Nanobody mutations against a DUF5655 domain-containing protein

Target, a DUF5655 domain-containing protein from unclassified Acidobacteriota: MEIGIVRNRLTRAIAGARERTQQRRERTVTAGRAYEQFLEVVATPLARQIASSLKAEGYSFTVFTPGGGLRLANDRGRDDFIEFALDAASEPAQVVCRVSHTHGSRTLSDERPVKPHTPPDALTEEDVLAFLLDALEPWIER

Starting nanobody, numbered sequentially rather than by an antibody scheme: QVQLQESGGGLVQAGGSLRLSCAASGSVTSIDAMGWYRQAPGKQREFVAISEPGSTAYAGSVKGRFTISRDNAKNTVYLQMNSLEPEDTAVYYCNVKIGYLSYWGQGTQVTVSA

The predicted pose of the binder on its target:
Amino acid sequence: MEIGIVRNRLTRAIAGARERTQQRRERTVTAGRAYEQFLEVVATPLARQIASSLKAEGYSFTVFTPGGGLRLANDRGRDDFIEFALDAASEPAQVVCRVSHTHGSRTLSDERPVKPHTPPDALTEEDVLAFLLDALEPWIER
Amino acid sequence: QVQLQESGGGLVQAGGSLRLSCAASGSVTSIDAMGWYRQAPGKQREFVAISEPGSTAYAGSVKGRFTISRDNAKNTVYLQMNSLEPEDTAVYYCNVKIGYLSYWGQGTQVTVSA
């Protein structure tokens, strides 16, 4: 095989790899912007409504936005919260929550998607409400 | 983008010790939380330890035996695992939060023989 053919094949392969990398970067930026809008328009207003309703029922929760994120925290201790994050490495990108609660001296914590395989711009208010009600059960049942 | 590289896993006899490391590289800004999870074959992933500003938490099964620590200058989290038991055998995963972004490592195998 002539050396010119090898160079052309390699050049095209390198160009293809660079294009795929650029597309991934663009998707990550787009997902981040969609996530920020999702937090502002959907998740934060809903979390504040939930915190107010819980307070009326005797459960003390506070809404924080640390580092541009969102945390719905129970006032019992610093390890009791539901925190929103973005997993931009998944395809599609998905909104995840770290749900952390204490059980005696033990901390139980896990990160799971609000709705699997669903990007921020496809999540509805009902999707988030259903997730939060499920995640809150350990505190409400106690 | 941020990449996480776990290291320090391996084979060790019961009662032994290992130190896991997870280094974050790439577009790393201020790290909000760093932690460790593990998954044994056929089991669900479970929480091990997490370090946040002003807070450190451990799963009940590892408390007193494992210690999480951070070197913020190196963007690295460590897990010192002492008094290892066969039940600690698993793939150990690093998780890092930077702002609202959550990143996971590829995992490092820890095997504890009787």
């Amino acid at each position: 095989m002539e050396i010119g053919i090898v160079r052309n094949r390699l050049t095209r392969a390198i160009a293809g790899a660079r294009e795929r990398t650029q597309q991934r970067r663009e998707r990550t930026v787009t997902a981040g912007r969609a996530y920020e809008q999702f937090l502002e328009v959907v998740a934060t207003p809903l979390a504040r409504q939930i915190a107010s309703s819980l307070k009326a029922e005797g459960y003390s929760f506070t809404v924080f936005t640390p580092g541009g994120g969102l945390r719905l925290a129970n006032d019992r201790g610093r390890d009791d919260f539901i925190e929103f994050a973005l997993d931009a490495a998944s395809e599609p990108a998905q909104v995840v929550c770290r749900v952390s609660h204490t059980h005696g001296s033990r901390t139980l914590s896990d990160e799971r998607p609000v709705k699997p395989h669903t990007p921020p711009d496809a999540l509805t208010e009902e999707d988030v409400l259903a997730f939060l009600l499920d995640a809150l059960e350990p505190w409400i049942e106690r | 983008q941020v990449q996480l590289q776990e290291s320090g896993g391996g084979l060790v006899q019961a009662g032994g010790s290992l130190r896991l490391s997870c280094a974050a590289s790439g577009s790393v800004t201020s790290i909000d939380a760093m932690g460790w999870y593990r998954q044994a074959p056929g089991k669900q992933r479970e929480f091990v330890a997490i370090s946040e500003p002003g807070s450190t938490a451990y799963a009940g099964s590892v408390k007193g035996r494992f210690t999480i620590s951070r070197d913020n200058a190196k963007n690295t989290v460590y897990l010192q695992m002492n008094s290892l038991e066969p039940e600690d055998t698993a793939v150990y995963y690093c998780n890092v939060k930077i702002g609202y972004l959550s990143y996971w490592g590829q995992g490092t195998q820890v095997t504890v023989s009787a």

Every structure and effect reported here is a computed prediction, not a measurement.

1. The binder mutations glycine 54 to proline, serine 55 to aspartate and asparagine 95 to glutamate are predicted to severely compromise affinity. In the starting CDR2, Ser55 hydrogen-bonds to target Asp79, and the Gly54 backbone to target Arg78. Aspartate may repel Asp79, while proline restricts the backbone. The mutant cannot be placed reliably, so the starting design remains the running best.

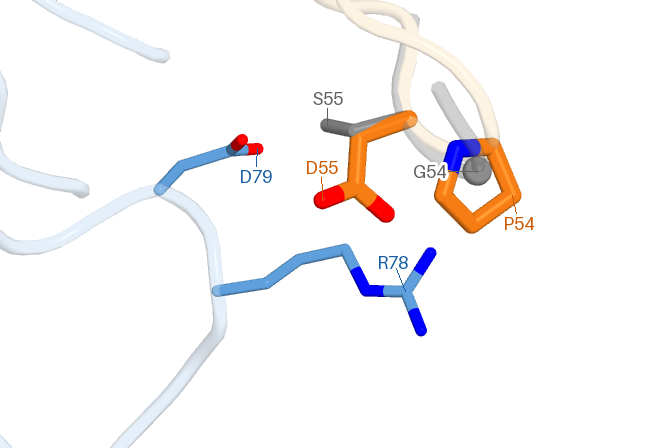
Serine 55 to aspartate and glycine 54 to proline, overlaid on the earlier pose, with old side chains gray, new ones orange, and target Arg78 and Asp79 blue. Dashes in these pictures mark polar contacts in a single prediction; the text follows the consensus of the predictions, so the two can differ.

2. For serine 55 to glutamine, asparagine 95 to aspartate and tyrosine 100 to tryptophan, the predicted binding outlook is strongly negative. In CDR3, Tyr100 lies against target helix residues Tyr35 and Glu36, hydrogen-bonds to Glu36, and pairs backbones with target Leu86. Tryptophan is bulkier and lacks the hydroxyl, a possible cause, though no dependable pose emerges. Nothing is kept.

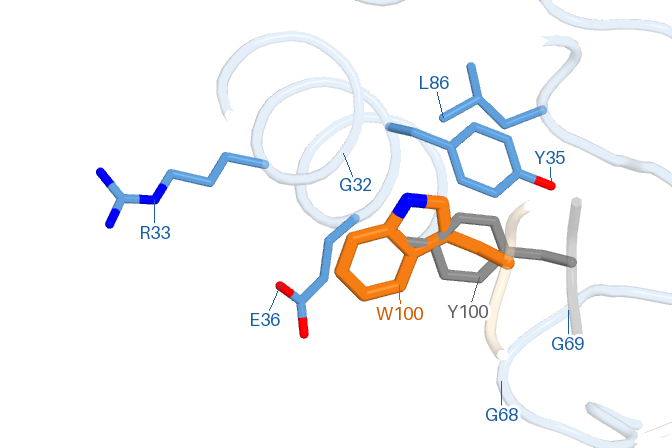
Tyrosine 100 to tryptophan, with target Tyr35, Glu36 and Leu86.

3. Engagement of the target by the alanine 57 to glycine and tyrosine 100 to alanine mutant is expected to wane sharply. Its placement is uncertain, but both mutations remove packing surface: the binder's Ala57 methyl beside target Thr107, and its Tyr100 ring against the helix. Both are dropped.

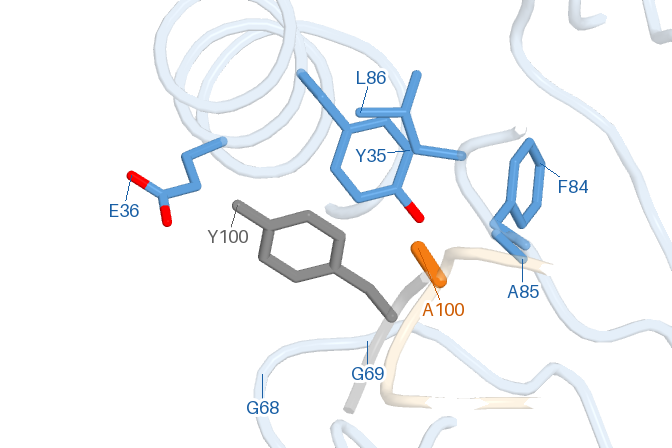
Tyrosine 100 to alanine, overlaid on the earlier pose, with target Tyr35, Glu36 and Leu86.

4. The valine 28 to isoleucine, proline 53 to leucine and alanine 57 to serine mutations are predicted to boost affinity. Binder positions 28 and 53 make no steady contact before or after. Position 57 trades packing against target Thr107 for a hydrogen bond to target Asp79, so its new hydroxyl may contribute. Binder Tyr100 gains a hydrogen bond to the target's Gly32 backbone, while binder Gly54 and Ser55 lose theirs to the target. This mutant becomes the running best.

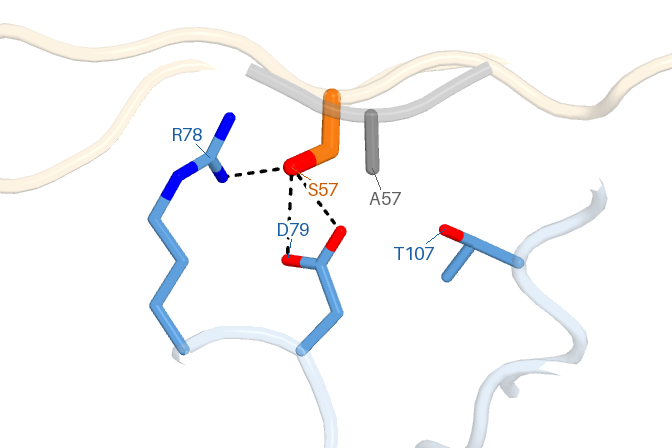
Alanine 57 to serine, with target Arg78, Asp79 and Thr107.

5. For alanine 33 to serine, glutamate 52 to aspartate and threonine 56 to isoleucine, the computed binding outlook is positive. Binder Asp52 keeps the salt bridges to target Arg71 and Arg98, perhaps with less flexibility to lose than glutamate. Binder Ile56 retains a backbone hydrogen bond to target Arg78. The binder's Ser33 now grazes target Arg98, and its Leu53 meets target Pro66. No single cause is isolated, and all three mutations carry forward.

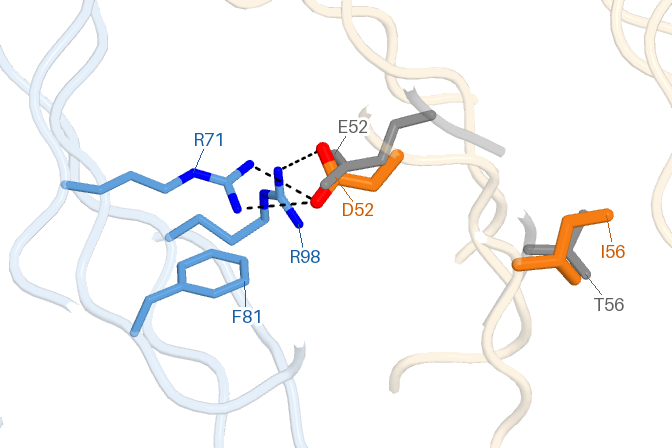
Glutamate 52 to aspartate and threonine 56 to isoleucine, with target Arg71, Phe81 and Arg98.

6. With isoleucine 31 to aspartate and glycine 54 to leucine, modelled engagement falls steeply. Neither original residue steadily touches the target in the running best, and the mutant has no reliable pose, so contacts do not explain the loss. The CDR2 turn may need glycine's flexibility. The pair is dropped.

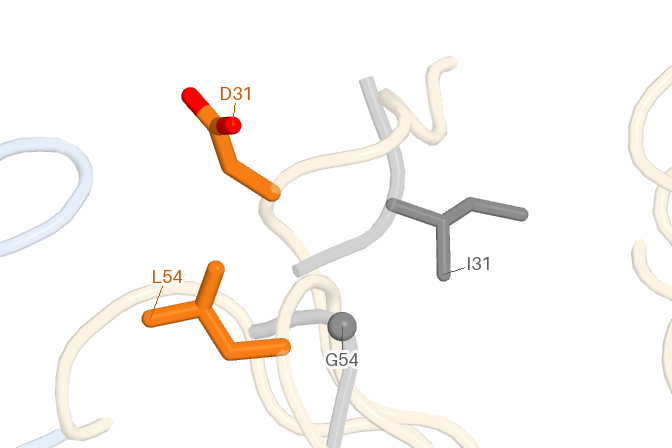
Glycine 54 to leucine and isoleucine 31 to aspartate, overlaid on the earlier pose, with no target residue near enough to draw.

7. The serine 55 to proline, glycine 99 to leucine and tyrosine 100 to histidine mutations greatly reduce predicted affinity and are discarded. Binder Ser55 rests against target Arg78, and binder Gly99 brushes target Gly67. The new contacts are uncertain, but leucine could crowd the Gly67 loop, and histidine may not reach tyrosine's hydrogen-bond partners.

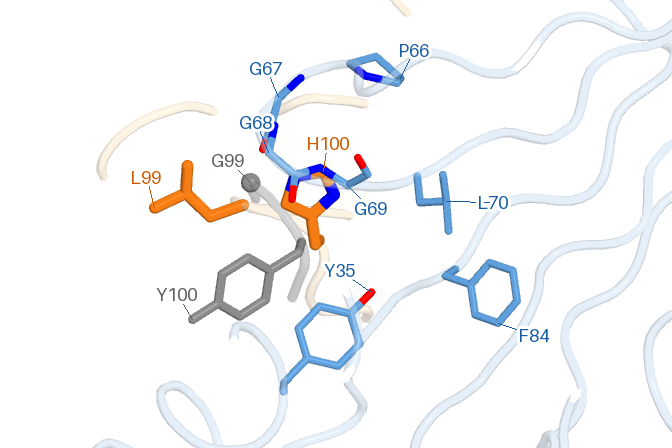
Tyrosine 100 to histidine and glycine 99 to leucine, overlaid on the earlier pose, with target Tyr35, Gly67 and Gly68.

8. For serine 55 to glycine, asparagine 95 to phenylalanine and lysine 97 to arginine, the expected binding outlook is much worse. Binder Lys97 lies against target Glu83 and Ala85, while binder Asn95 only skims target Glu111. Arginine preserves the charge, so added bulk in CDR3 is one suspect, with no trustworthy pose to check. None carries forward.

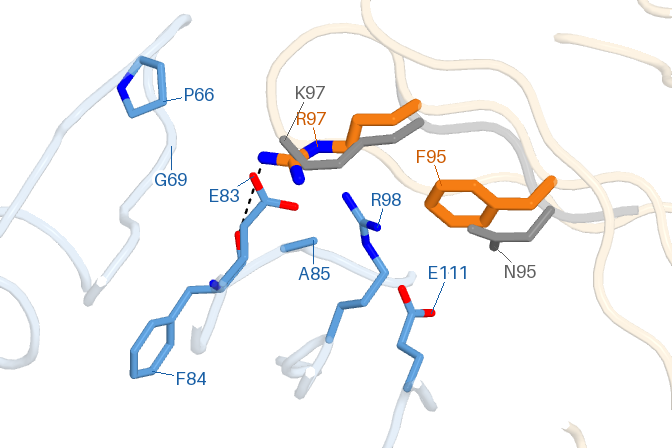
Lysine 97 to arginine and asparagine 95 to phenylalanine, with target Glu83, Ala85 and Glu111.

9. Engagement by the serine 33 to glutamine, aspartate 52 to glutamine and tyrosine 100 to methionine mutant is predicted to weaken drastically. No convincing complex emerges. Neutral glutamine cannot replace binder Asp52's salt bridges, and methionine lacks tyrosine's ring and hydroxyl, so either loss could matter. The running best stands.

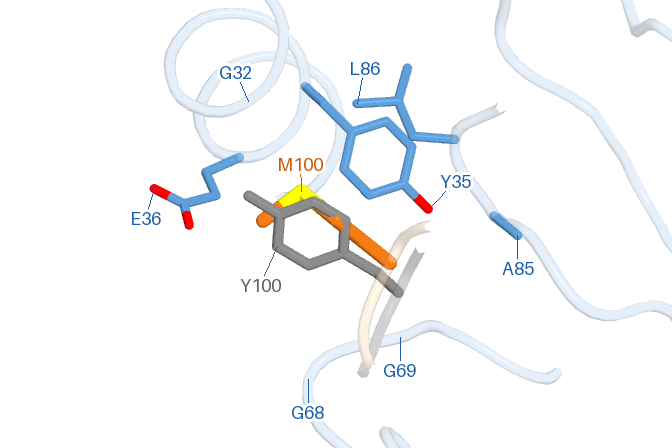
Tyrosine 100 to methionine, overlaid on the earlier pose, with target Gly32, Tyr35 and Glu36.

10. The tyrosine 58 to glutamine and glycine 99 to leucine mutations badly compromise computed affinity and are dropped. Binder Tyr58 and Gly99 only graze target Thr107 and Gly67, respectively, and the mutant's pose is unresolved, so contacts explain little. Leu99 appears in a second losing mutant, suggesting that CDR3 needs a small or flexible residue here.

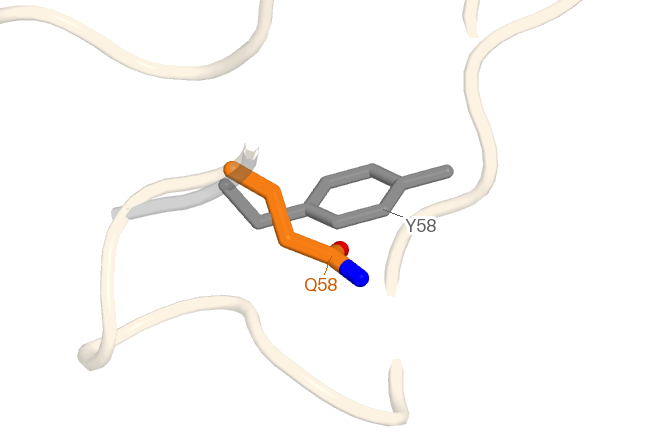
Tyrosine 58 to glutamine, overlaid on the earlier pose, with no target residue near enough to draw.

11. For isoleucine 31 to aspartate and serine 102 to tyrosine, the predicted binding outlook is positive, giving a new running best. In CDR3, Tyr102 keeps serine's backbone pairing with target Leu86 and hydrogen bond to target Glu111, and adds packing against target Ala85, Asp87, Val96 and Glu111. A ring covering these strands plausibly explains the gain, since binder position 31 still makes no steady contact. Asp31 being tolerated here also points toward Leu54 as the problem in mutant 6. The pose shifts: framework Tyr37 now hydrogen-bonds to target Glu111, and framework Phe47 leaves target Thr107 for Arg98. Binder Arg45 loses its salt bridge to target Asp110 and its hydrogen bond to the Glu111 backbone.

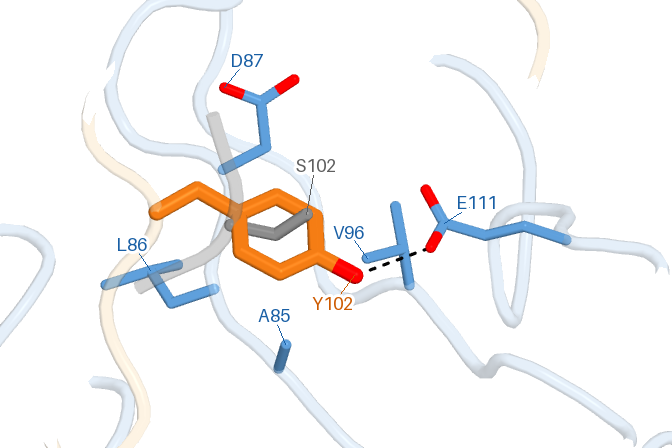
Serine 102 to tyrosine, with target Ala85, Leu86, Asp87, Val96 and Glu111.

12. With serine 57 to asparagine, tyrosine 58 to glutamate and leucine 101 to phenylalanine, predicted engagement wanes sharply. In the shifted running best, binder Ser57 and Tyr58 hydrogen-bond to the backbone of target Thr107 and Ser109. Tyr58 also leans on target Arg106, and binder Leu101 on target Leu86. The mutations may disturb either patch, but the new arrangement is uncertain. All are discarded.

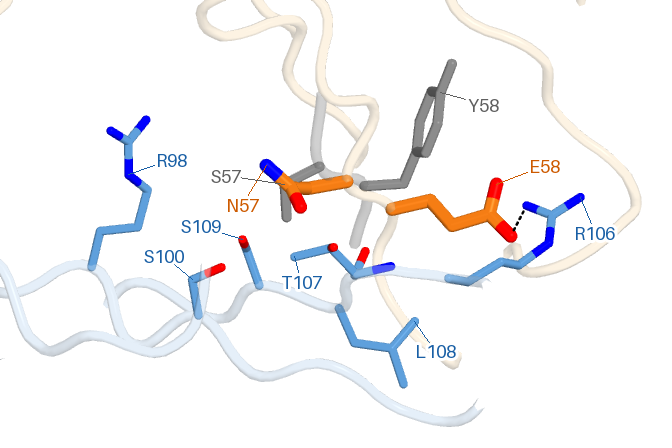
Serine 57 to asparagine and tyrosine 58 to glutamate, with target Arg106, Thr107 and Ser109.

13. The isoleucine 50 to valine, aspartate 52 to proline and tyrosine 100 to lysine mutations are expected to cut affinity severely. The first two shorten a side chain resting on target Arg98 and remove the acid paired with it, while the third takes the ring from the target helix. Any could explain the lack of a credible pose, and none is kept.

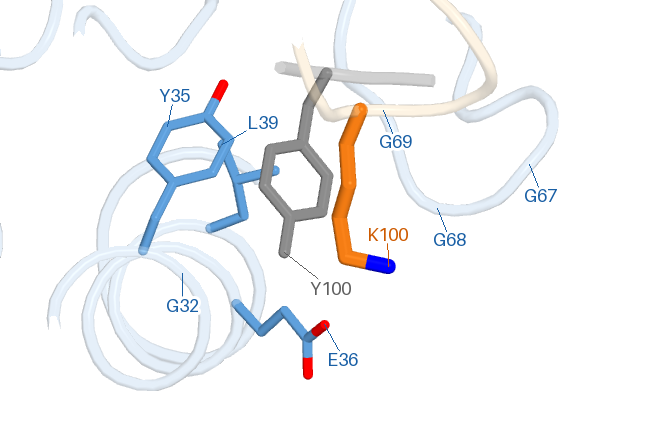
Tyrosine 100 to lysine, with target Gly32, Tyr35 and Glu36.

14. For tyrosine 58 to methionine and leucine 101 to tryptophan, the modelled binding outlook is strongly negative. As in mutant 12, the binder loses its ring beside target Arg106, gains a bulky one where leucine meets target Leu86, and cannot be placed confidently. The two effects remain inseparable, and the running best holds.

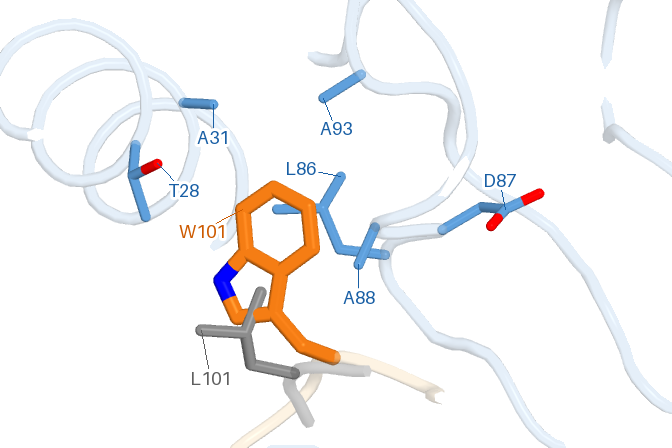
Leucine 101 to tryptophan, with target Thr28, Leu86 and Ala88.

15. Engagement by the tyrosine 58 to lysine and tyrosine 100 to isoleucine mutant is predicted to drop steeply. Its contacts are unresolved, but lysine could repel target Arg106, and isoleucine cannot make side-chain hydrogen bonds to the target helix. Neither is kept.

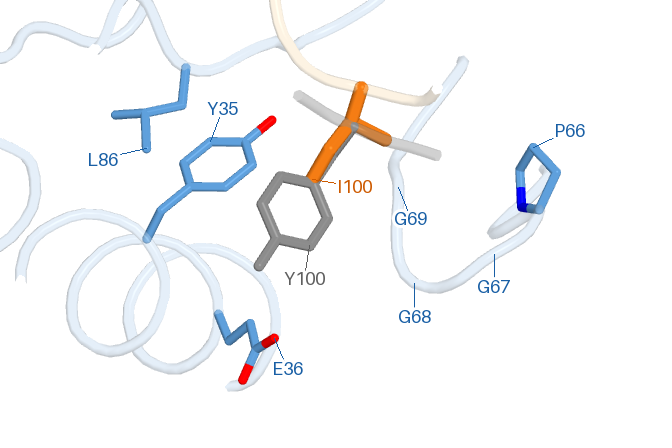
Tyrosine 100 to isoleucine, with target Tyr35, Glu36 and Leu86.

16. The serine 57 to arginine and tyrosine 102 to asparagine mutations greatly compromise predicted affinity. As the pose shifts, binder Arg57 gives up serine's hydrogen bonds to target Thr107 and Ser109 for a salt bridge to target Asp79, lying against the target's like-charged Arg78. Binder Asn102 keeps tyrosine's hydrogen bonds and adds one to target Arg98, but loses the ring's packing. Framework Tyr37 switches from target Glu111 to Arg98. The new polar contacts apparently do not repay the losses, and the mutant is dropped.

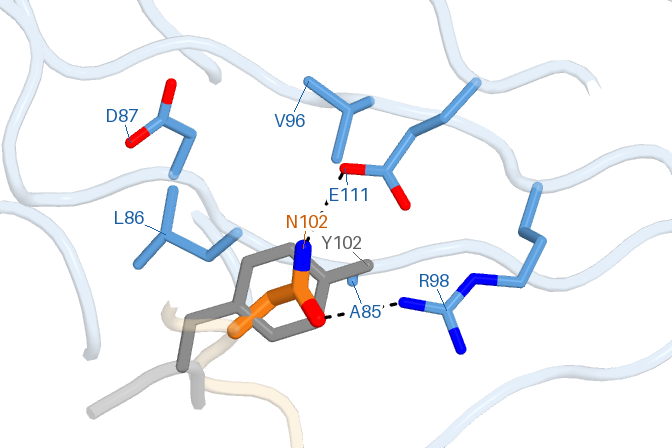
Tyrosine 102 to asparagine, with target Leu86, Val96, Arg98 and Glu111.

17. For isoleucine 56 to valine and serine 57 to lysine, the computed binding outlook is far worse. Binder Ile56 hardly reaches target Thr107, so losing Ser57's hydrogen bonds seems the likelier cause, though no reliable pose confirms it. Like asparagine and arginine, lysine may be too large beside this target strand. The running best is unchanged.

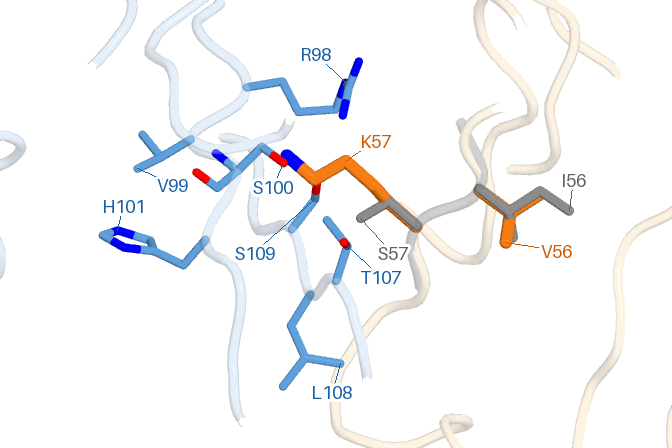
Serine 57 to lysine and isoleucine 56 to valine, overlaid on the earlier pose, with target Thr107, Leu108 and Ser109.

The overall best is mutant 11, with a confidently modelled interface and far better predicted binding than the start. It carries Ile28, Leu53 and Ser57 from mutant 4, Ser33, Asp52 and Ile56 from mutant 5, and its own Asp31 and Tyr102.

Final sequence: QVQLQESGGGLVQAGGSLRLSCAASGSITSDDSMGWYRQAPGKQREFVAISDLGSISYAGSVKGRFTISRDNAKNTVYLQMNSLEPEDTAVYYCNVKIGYLYYWGQGTQVTVSA

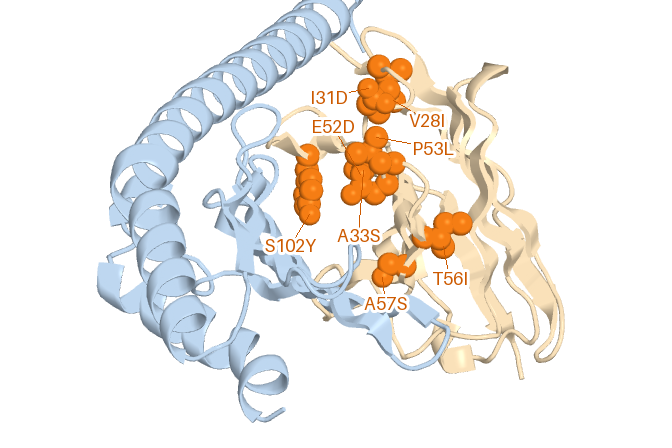
The final complex, with the target pale blue, the binder pale orange and side chains that differ from the start as orange spheres.

The predictions favor a binder with two CDR3 tyrosines, both pairing backbones with target Leu86. Tyr100 packs and hydrogen-bonds along the target helix at Gly32, Tyr35 and Glu36, while Tyr102 covers the target strands around Ala85, Val96 and Glu111. They also favor complementary charges: binder Asp52 for target Arg71 and Arg98, and binder Lys97 for target Glu83. Along the target strand from Arg106 to Ser109, the preferred binder has a small hydroxyl side chain at 57 and tyrosine at 58.

The predictions disfavor replacing these binder tyrosines, removing the acid at 52, enlarging Ser57, putting an aromatic at 101, or substituting Gly54, Ser55, Asn95 or Gly99. Because every mutant combines mutations, each single-position preference remains an inference.